# Side-chain replacements in a minibinder against a TlpA family reductase

A tryptophan marks the site studied here, standing immediately before the Cys-Pro-Pro-Cys motif of a TlpA family protein disulfide reductase from Bacteroidota. The design facing it is a helical minibinder of 81 residues. Every structure and every verdict on binding comes from prediction, and none from measurement.

Target sequence: MKKIYFTAFLFIIVTGFLHAQDDSSTLVRVGDSAPAFTCATIDGKSIDISKLNGKIILINFFATWCPPCLAELPELQKDIWEPYSDRSDFVLLIVGREHTQAEVEAFIEKKKFTMPFVPDPNRAIFKLYATQNIPRNVVIGKDGKILFQSMGYSEEEFIKLKELLAKVLD

Starting design: MKKKLTKKQRKQLKFYIMMKFQDIDEEIGTPEPRKEREKLYKDYFKKLKGLSDEKLIKLYEILKKLLKLIKEEKKKKKKKQ

Structure prediction before any mutation:
Amino acid sequence: MKKIYFTAFLFIIVTGFLHAQDDSSTLVRVGDSAPAFTCATIDGKSIDISKLNGKIILINFFATWCPPCLAELPELQKDIWEPYSDRSDFVLLIVGREHTQAEVEAFIEKKKFTMPFVPDPNRAIFKLYATQNIPRNVVIGKDGKILFQSMGYSEEEFIKLKELLAKVLD
Amino acid sequence: MKKKLTKKQRKQLKFYIMMKFQDIDEEIGTPEPRKEREKLYKDYFKKLKGLSDEKLIKLYEILKKLLKLIKEEKKKKKKKQ
């Protein structure tokens, strides 16, 4: 039974073993050309990443059950979206990994966010950038190359993201 | 002398623990319906509130080691194909 599975997982005490160094879940590197995709925001705007040359693009990946994601999103809105949303050279996409449009709409209504959200019910967008781990932030430069990527949420990494955006949106 | 976490460090460590729960869950392929999984994650996060700083640190180290073990076992299975 699935509850027994989770309970056994939480209480398993694993003695140390020698392990081979595991691979990264990150599929993109700073300096790479960003993987292209198309998407639609929940308000119906169609976006093709390959046609956004000349713009700085911030992609965030989240899920509604992800506590560090939920801590980050209000800071993203306050410190990034609100200052930069009026700029013609900035695009923000908040991608709901494994979420349908209806689930994203319900989440936005409940949380009162104003940022542009994108459903990604099959991980079609997420799988281009990573195999697992959220939240993630990816910044794509005006030339279509990745300037920044992060995995997880910490205040230090969020400050680095803000400093990069301030620099490139000068 | 035992390391004490600031309130900010303790919050951050709880987030790292939750990321490791998600990582391990994805590696083992839990068949739980997504909404029940979401409820379990909220319950897990709430339970971290009651752990001492030392227990949070130890839990995080255990989860990191467990994730590596799971990935290693998956690599061995792929090599035997």

At the outset, binder helix 1 runs from the target's Glu155, past Pro67 and Tyr153, to Arg97 and Arg123. Helix 2 covers target Trp65, and helix 3 meets the target's hydrophobic N-terminal segment. Each trial alters the current lead, meaning the best design so far, and all replacements are in the binder.

## The edges of the interface

In trial 1, p.Lys8Tyr is expected to leave binding unchanged. Lys8, early in helix 1, forms a salt bridge with target Glu155. Tyrosine instead lies against target Glu155 and Glu156, hydrogen bonding to the backbone of the former and also to the latter. These contacts plausibly offset the lost charge pair, and the starting design remains the current lead.

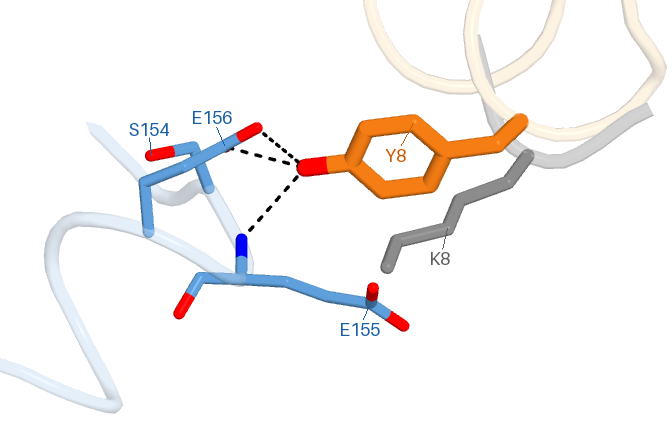
The replacement p.Lys8Tyr, with the old side chain in gray, the new one in orange, and target Ser154, Glu155 and Glu156 in blue. Each close-up shows one of several predicted models, with close polar atoms joined by dashes; a bond that most other predictions lack is treated as absent in the text.

Trial 2, p.Leu63Val, is expected neither to help nor to hurt. Leu63 in helix 3 rests on target Phe9, whereas the shorter valine makes no lasting contact. This hydrophobic pairing appears dispensable, although leucine is retained.

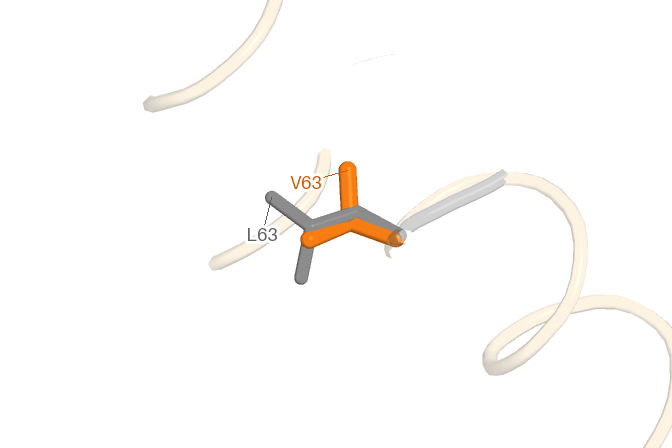
The site of p.Leu63Val, with the old binder superposed on the new pose and no target residue close enough to draw.

## Helix 1 and the target loop around Asn133

With p.Glu26Lys, trial 3 makes no appreciable difference to predicted binding. Glu26 in helix 1 forms salt bridges with target Arg97 and Arg123, while lysine hydrogen bonds to target Thr131 and leans on Gln132. The binder shifts, and its Tyr16 and Lys35 gain contacts with target Gln21 and Glu103, respectively. That rearrangement may compensate for the charge reversal, which is not kept.

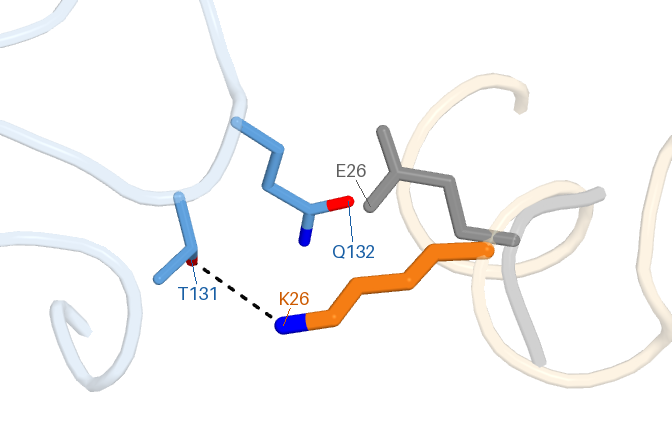
The replacement p.Glu26Lys beside target Thr131 and Gln132, with the old binder superposed on the new pose.

Trial 4 introduces p.Asp23Glu, which is expected to help. Aspartate only grazes target Gln132 and Asn133, but glutamate settles against Asn133 and hydrogen bonds to it. Since the charge is the same, the likely advantage is the reach of an extra methylene group. Although binder Glu26 loses its salt bridge to target Arg97 as the pose adjusts, this variant becomes the current lead.

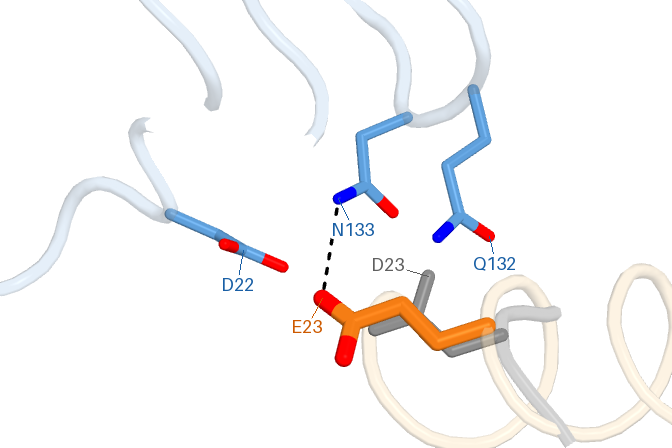
The replacement p.Asp23Glu near target Asp22, Gln132 and Asn133, with the two binders overlaid.

Trial 5 applies p.Glu26Lys to this new lead, where it is expected to hurt severely. Glu26 here pairs with target Arg123 and lies against Gln132. The lysine variant cannot be placed reliably on the target, so its contacts are unknown. Repulsion from the target's arginines is plausible, perhaps because the accommodation seen in trial 3 is unavailable alongside binder Glu23. A replacement tolerated in one background can thus be costly in a nearly identical one.

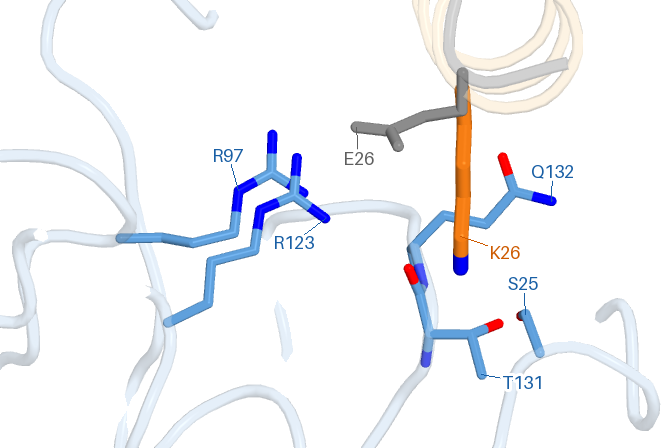
The p.Glu26Lys variant laid onto the earlier design's pose, with target Ser25, Arg97, Arg123, Thr131 and Gln132.

The neighbouring replacement p.Glu27His, in trial 6, is expected to hurt and is dropped. Both glutamate and histidine merely brush target Gln132. The binder loses a negative charge and its pose moves, but the contacts do not explain the decline.

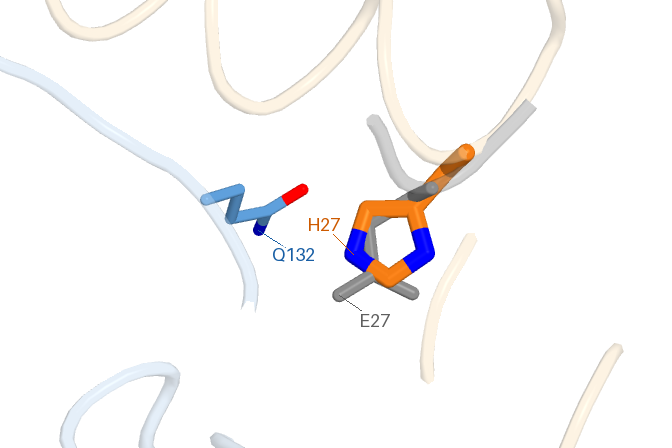
An overlay showing p.Glu27His beside target Gln132.

Trial 7 combines p.Met19Gln/p.Glu27Thr, and together they are expected to help. Met19 sits against target Asn133, Met151 and Gly152, whereas glutamine occupies the same region more loosely, near Ile134 and Pro135. Thr27 turns a marginal contact with target Gln132 into a hydrogen bond, as suits a small polar side chain facing an amide.

Elsewhere, binder Gln12 gains a hydrogen bond to the backbone of target Glu155, and binder Tyr16 and Phe21 reach target Ser154 and Phe9, respectively. Binder Glu23 loses its hydrogen bond to target Asn133. Neither replacement can be credited alone, and both pass into the current lead.

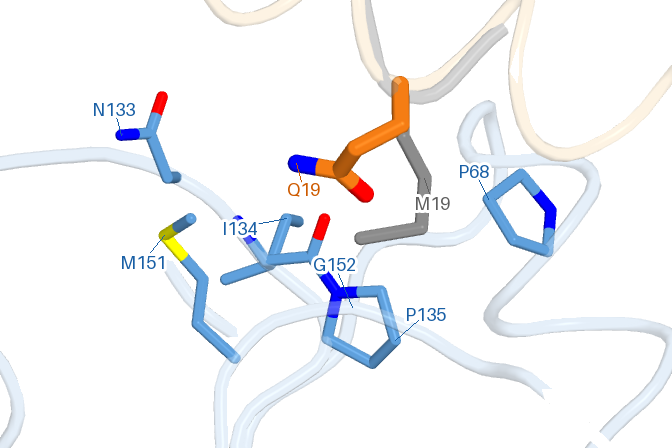
An overlay showing p.Met19Gln among target Pro68, Asn133, Ile134, Pro135, Met151 and Gly152.

## Contacts with target Trp65 and Ser154, and positions outside the site

In trial 8, p.Tyr16Val/p.Glu38Ile is expected to hurt greatly. Valine gives up the contact that Tyr16 makes with target Ser154, while isoleucine in helix 2 still lies against target Trp65, as Glu38 does. The shifted binder also loses the bond from its Gln12 to the target's Glu155 backbone, along with helix 3 contacts at target Ile13 and Phe17. Both new residues are β-branched and may suit these helices poorly, but their effects cannot be separated. Neither is kept.

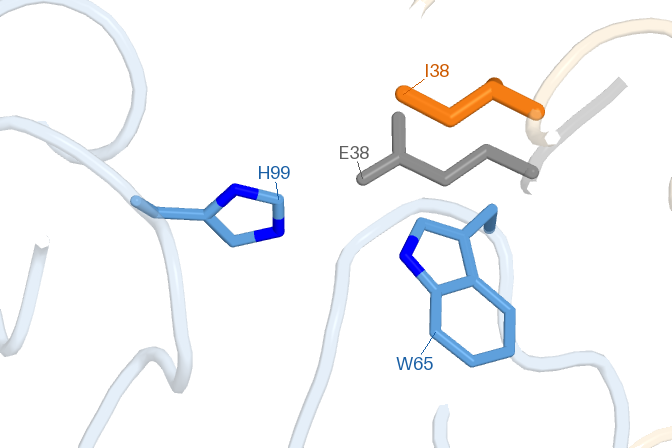
The replacement p.Glu38Ile beside target Trp65 and His99.

No change in binding is expected from p.Leu5Phe in trial 9. Neither side chain at this loop position engages the target steadily, and leucine stays. Binder Tyr16 parts from target Ser154 here without penalty, suggesting that this loss alone does not account for trial 8.

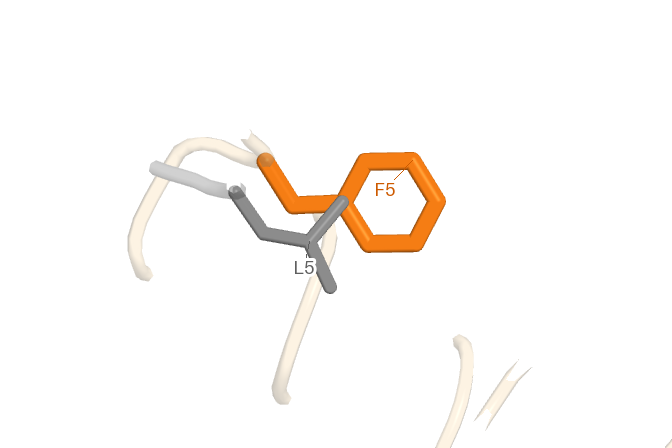
The site of p.Leu5Phe, with no target residue near enough to draw.

Trial 10, p.Glu36Val, is expected to be neutral. This helix 2 position has no persistent partner on the target before or after the replacement. Contacts with target Phe9, Ile13 and Phe17 lapse elsewhere, which again suggests that the N-terminal segment contributes little.

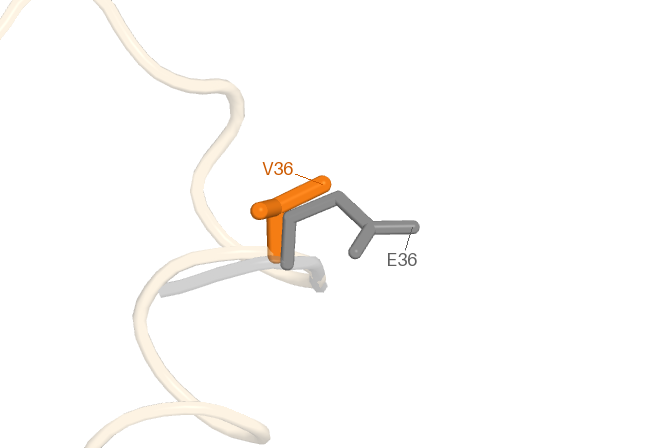
An overlay showing p.Glu36Val, with no target residue within drawing distance.

At the same position, p.Glu36Tyr leaves expected binding about level in trial 11. Even the large aromatic ring finds no steady contact, and the same N-terminal contacts disappear. Position 36 seems indifferent to these changes of size and charge, and the current lead keeps its glutamate.

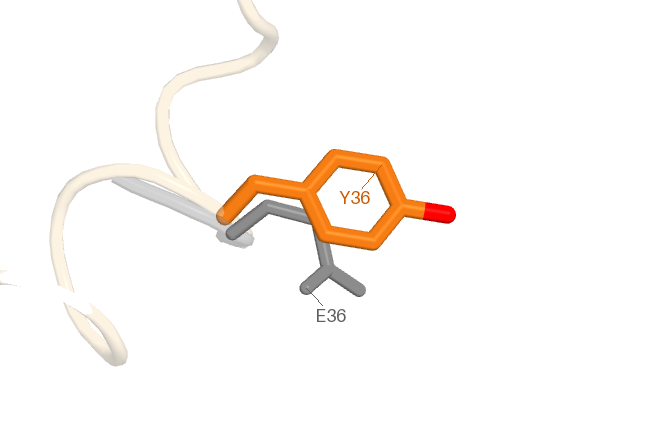
An overlay showing p.Glu36Tyr, with no target residue close enough to appear.

## The proline patch and the adjoining polar surface

Trial 12 makes the replacement p.Phe15Leu, which is expected to help substantially. Phe15 in helix 1 covers a hydrophobic patch formed by target Pro67, Pro68, Ala71 and Tyr153. Leucine releases Pro68 but holds the rest, and binder Gln19 gains a hydrogen bond to the backbone of target Ile134. A reasonable inference is that the smaller aliphatic side chain fits the patch more comfortably and lets nearby polar groups meet their partners. The variant becomes the current lead.

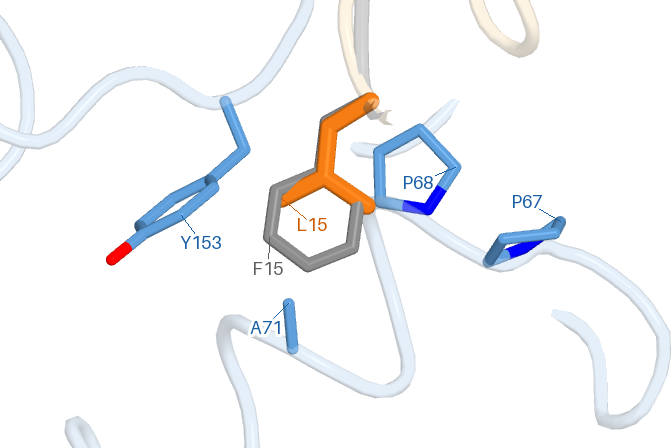
An overlay showing p.Phe15Leu against target Pro67, Pro68, Ala71 and Tyr153.

The replacement p.Glu26Asn, in trial 13, is expected to hurt badly. In the current lead, Glu26 forms a salt bridge with target Arg97, rests against Gln132 and hydrogen bonds to the backbone of Asn133. The shorter, neutral asparagine still touches Gln132 and bonds to Asn133, but the salt bridge is gone. Binder Gln22 also leaves target Trp65, and binder Thr27 loses its bond to target Gln132. The charge and reach of glutamate, which is retained, probably anchor this part of the helix, although the starting design manages without them.

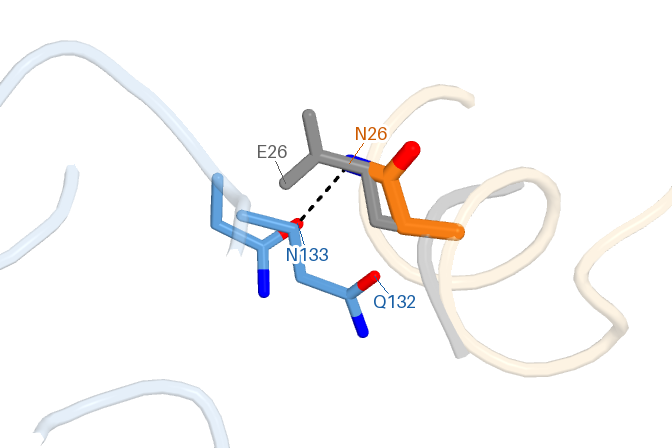
An overlay showing p.Glu26Asn beside target Gln132 and Asn133.

## Helix 3 and the surfaces at target Pro67, Glu155 and Trp65

For p.Lys64Met/p.Glu72Lys in trial 14, binding is expected to stay much the same. Neither helix 3 position holds a steady contact with the target in either design, which may explain why removing one charge and reversing another matters so little. The pair is not adopted.

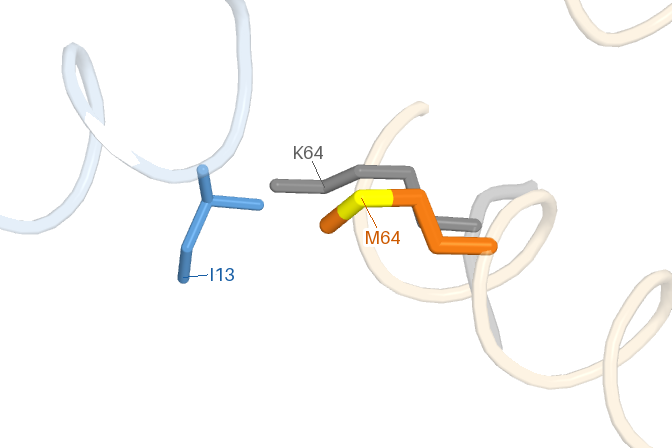
The replacement p.Lys64Met, drawn with target Ile13.

Trial 15, p.Phe45Tyr, is expected neither to help nor to hurt. Either ring at this helix 2 position lies against target Pro67, a common pairing of aromatic and proline rings. The added hydroxyl finds no hydrogen bond on the target, and phenylalanine stays.

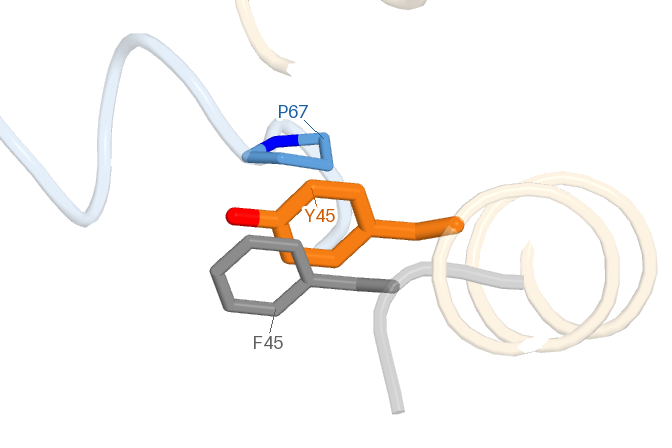
The replacement p.Phe45Tyr beside target Pro67.

In trial 16, p.Lys8Arg/p.Lys64Met has no clear effect on predicted binding. Arginine preserves the salt bridge to target Glu155 and adds packing against it, while Met64 remains unengaged. Binder Leu15 also comes into contact with target Pro68. The exchange at position 8 appears conservative, and the current lead stands.

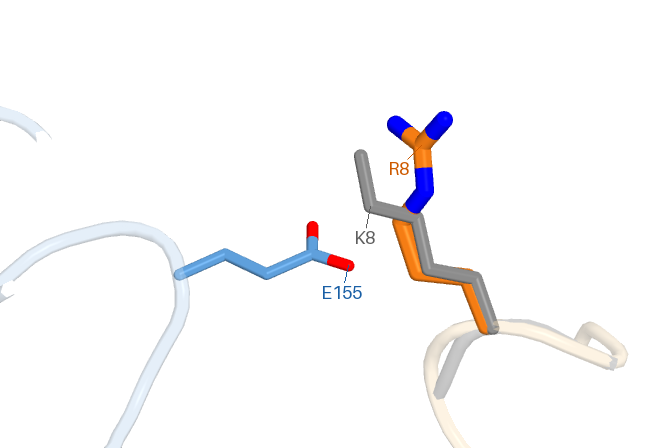
An overlay showing p.Lys8Arg beside target Glu155.

Taken alone in trial 17, p.Lys64Met is expected to be neutral and is not carried forward. Neither lysine nor methionine makes a lasting target contact. This makes it less likely that opposing effects cancel in trials 14 and 16.

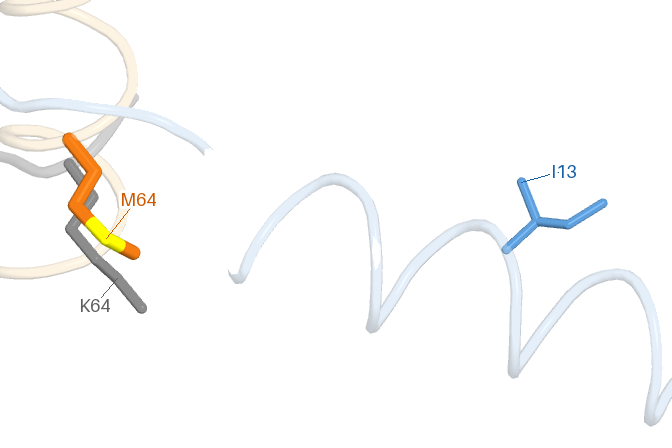
A close view of p.Lys64Met with target Ile13.

Trial 18 pairs p.Leu15Val/p.Glu38Trp, a combination expected to hurt. Valine touches only target Pro68, giving up leucine's contacts with Pro67, Ala71 and Tyr153. Trp38 keeps the contact with target Trp65 and extends to His99 and Glu103. In the shifted pose, binder Gln12 leaves target Ser154 and the Tyr153 backbone and gains a bond to Glu155. Valine may be too short for the hydrophobic patch, but the bulky tryptophan could also be responsible. Neither is kept.

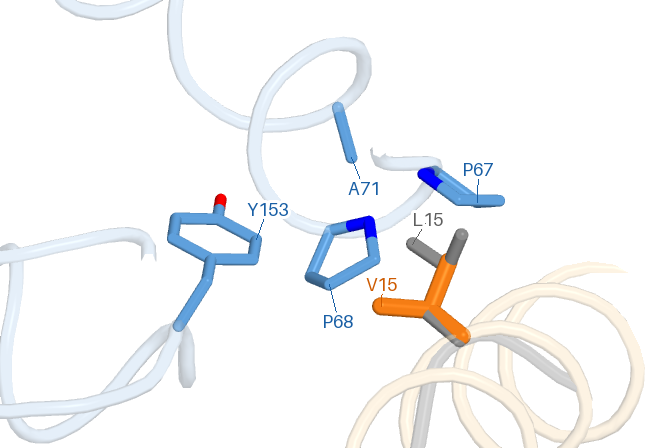
An overlay showing p.Leu15Val with target Pro67, Pro68, Ala71 and Tyr153.

## The whole interface

The best design is the one from trial 12, carrying p.Phe15Leu/p.Met19Gln/p.Asp23Glu/p.Glu27Thr. It is predicted to bind far better than the starting design, and its interface is modelled with confidence.

Final design: MKKKLTKKQRKQLKLYIMQKFQEIDETIGTPEPRKEREKLYKDYFKKLKGLSDEKLIKLYEILKKLLKLIKEEKKKKKKKQ

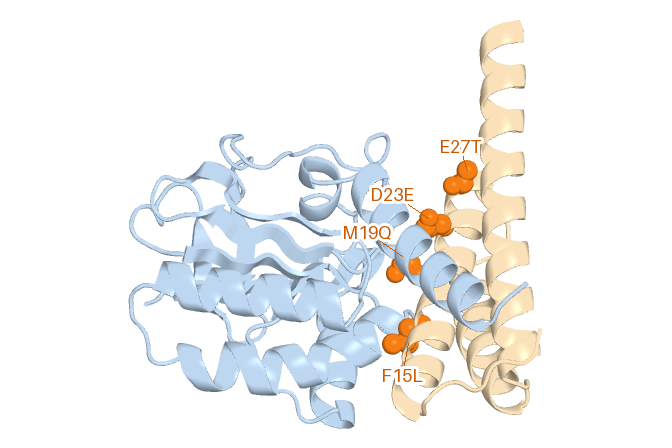
The final complex, with the target in pale blue, the binder in pale orange, and the side chains that differ from the start as orange spheres.

The predictions favor a binder whose first helix combines a compact hydrophobic contact with a run of polar ones. At position 15, facing target Pro67, Ala71 and Tyr153, leucine is strongly preferred to phenylalanine. Along the target loop from Gln132 to Ile134, they favor glutamate over aspartate at binder position 23, and the hydrogen-bonding Gln19 and Thr27, which are tested only together. In designs carrying Glu23, position 26 calls for glutamate within reach of the target's arginines.

Other contacts support this core in the model. Binder Gln12 and Gln22 bond to the target backbone, and binder Glu38 and Tyr41 cover target Trp65, although no trial isolates their contributions. Position 8 accepts lysine, arginine or tyrosine, and position 45 accepts phenylalanine or tyrosine. The replacements tried at positions 5 and 36 and in helix 3 offer no predicted gain.

The predictions argue against lysine or asparagine at position 26 once Glu23 is present, against histidine at position 27, and against the combinations p.Tyr16Val/p.Glu38Ile and p.Leu15Val/p.Glu38Trp. Overall, they favor a medium-sized aliphatic side chain on the proline patch, flanked by polar side chains that reach the target's loop and an acidic one that meets its arginines.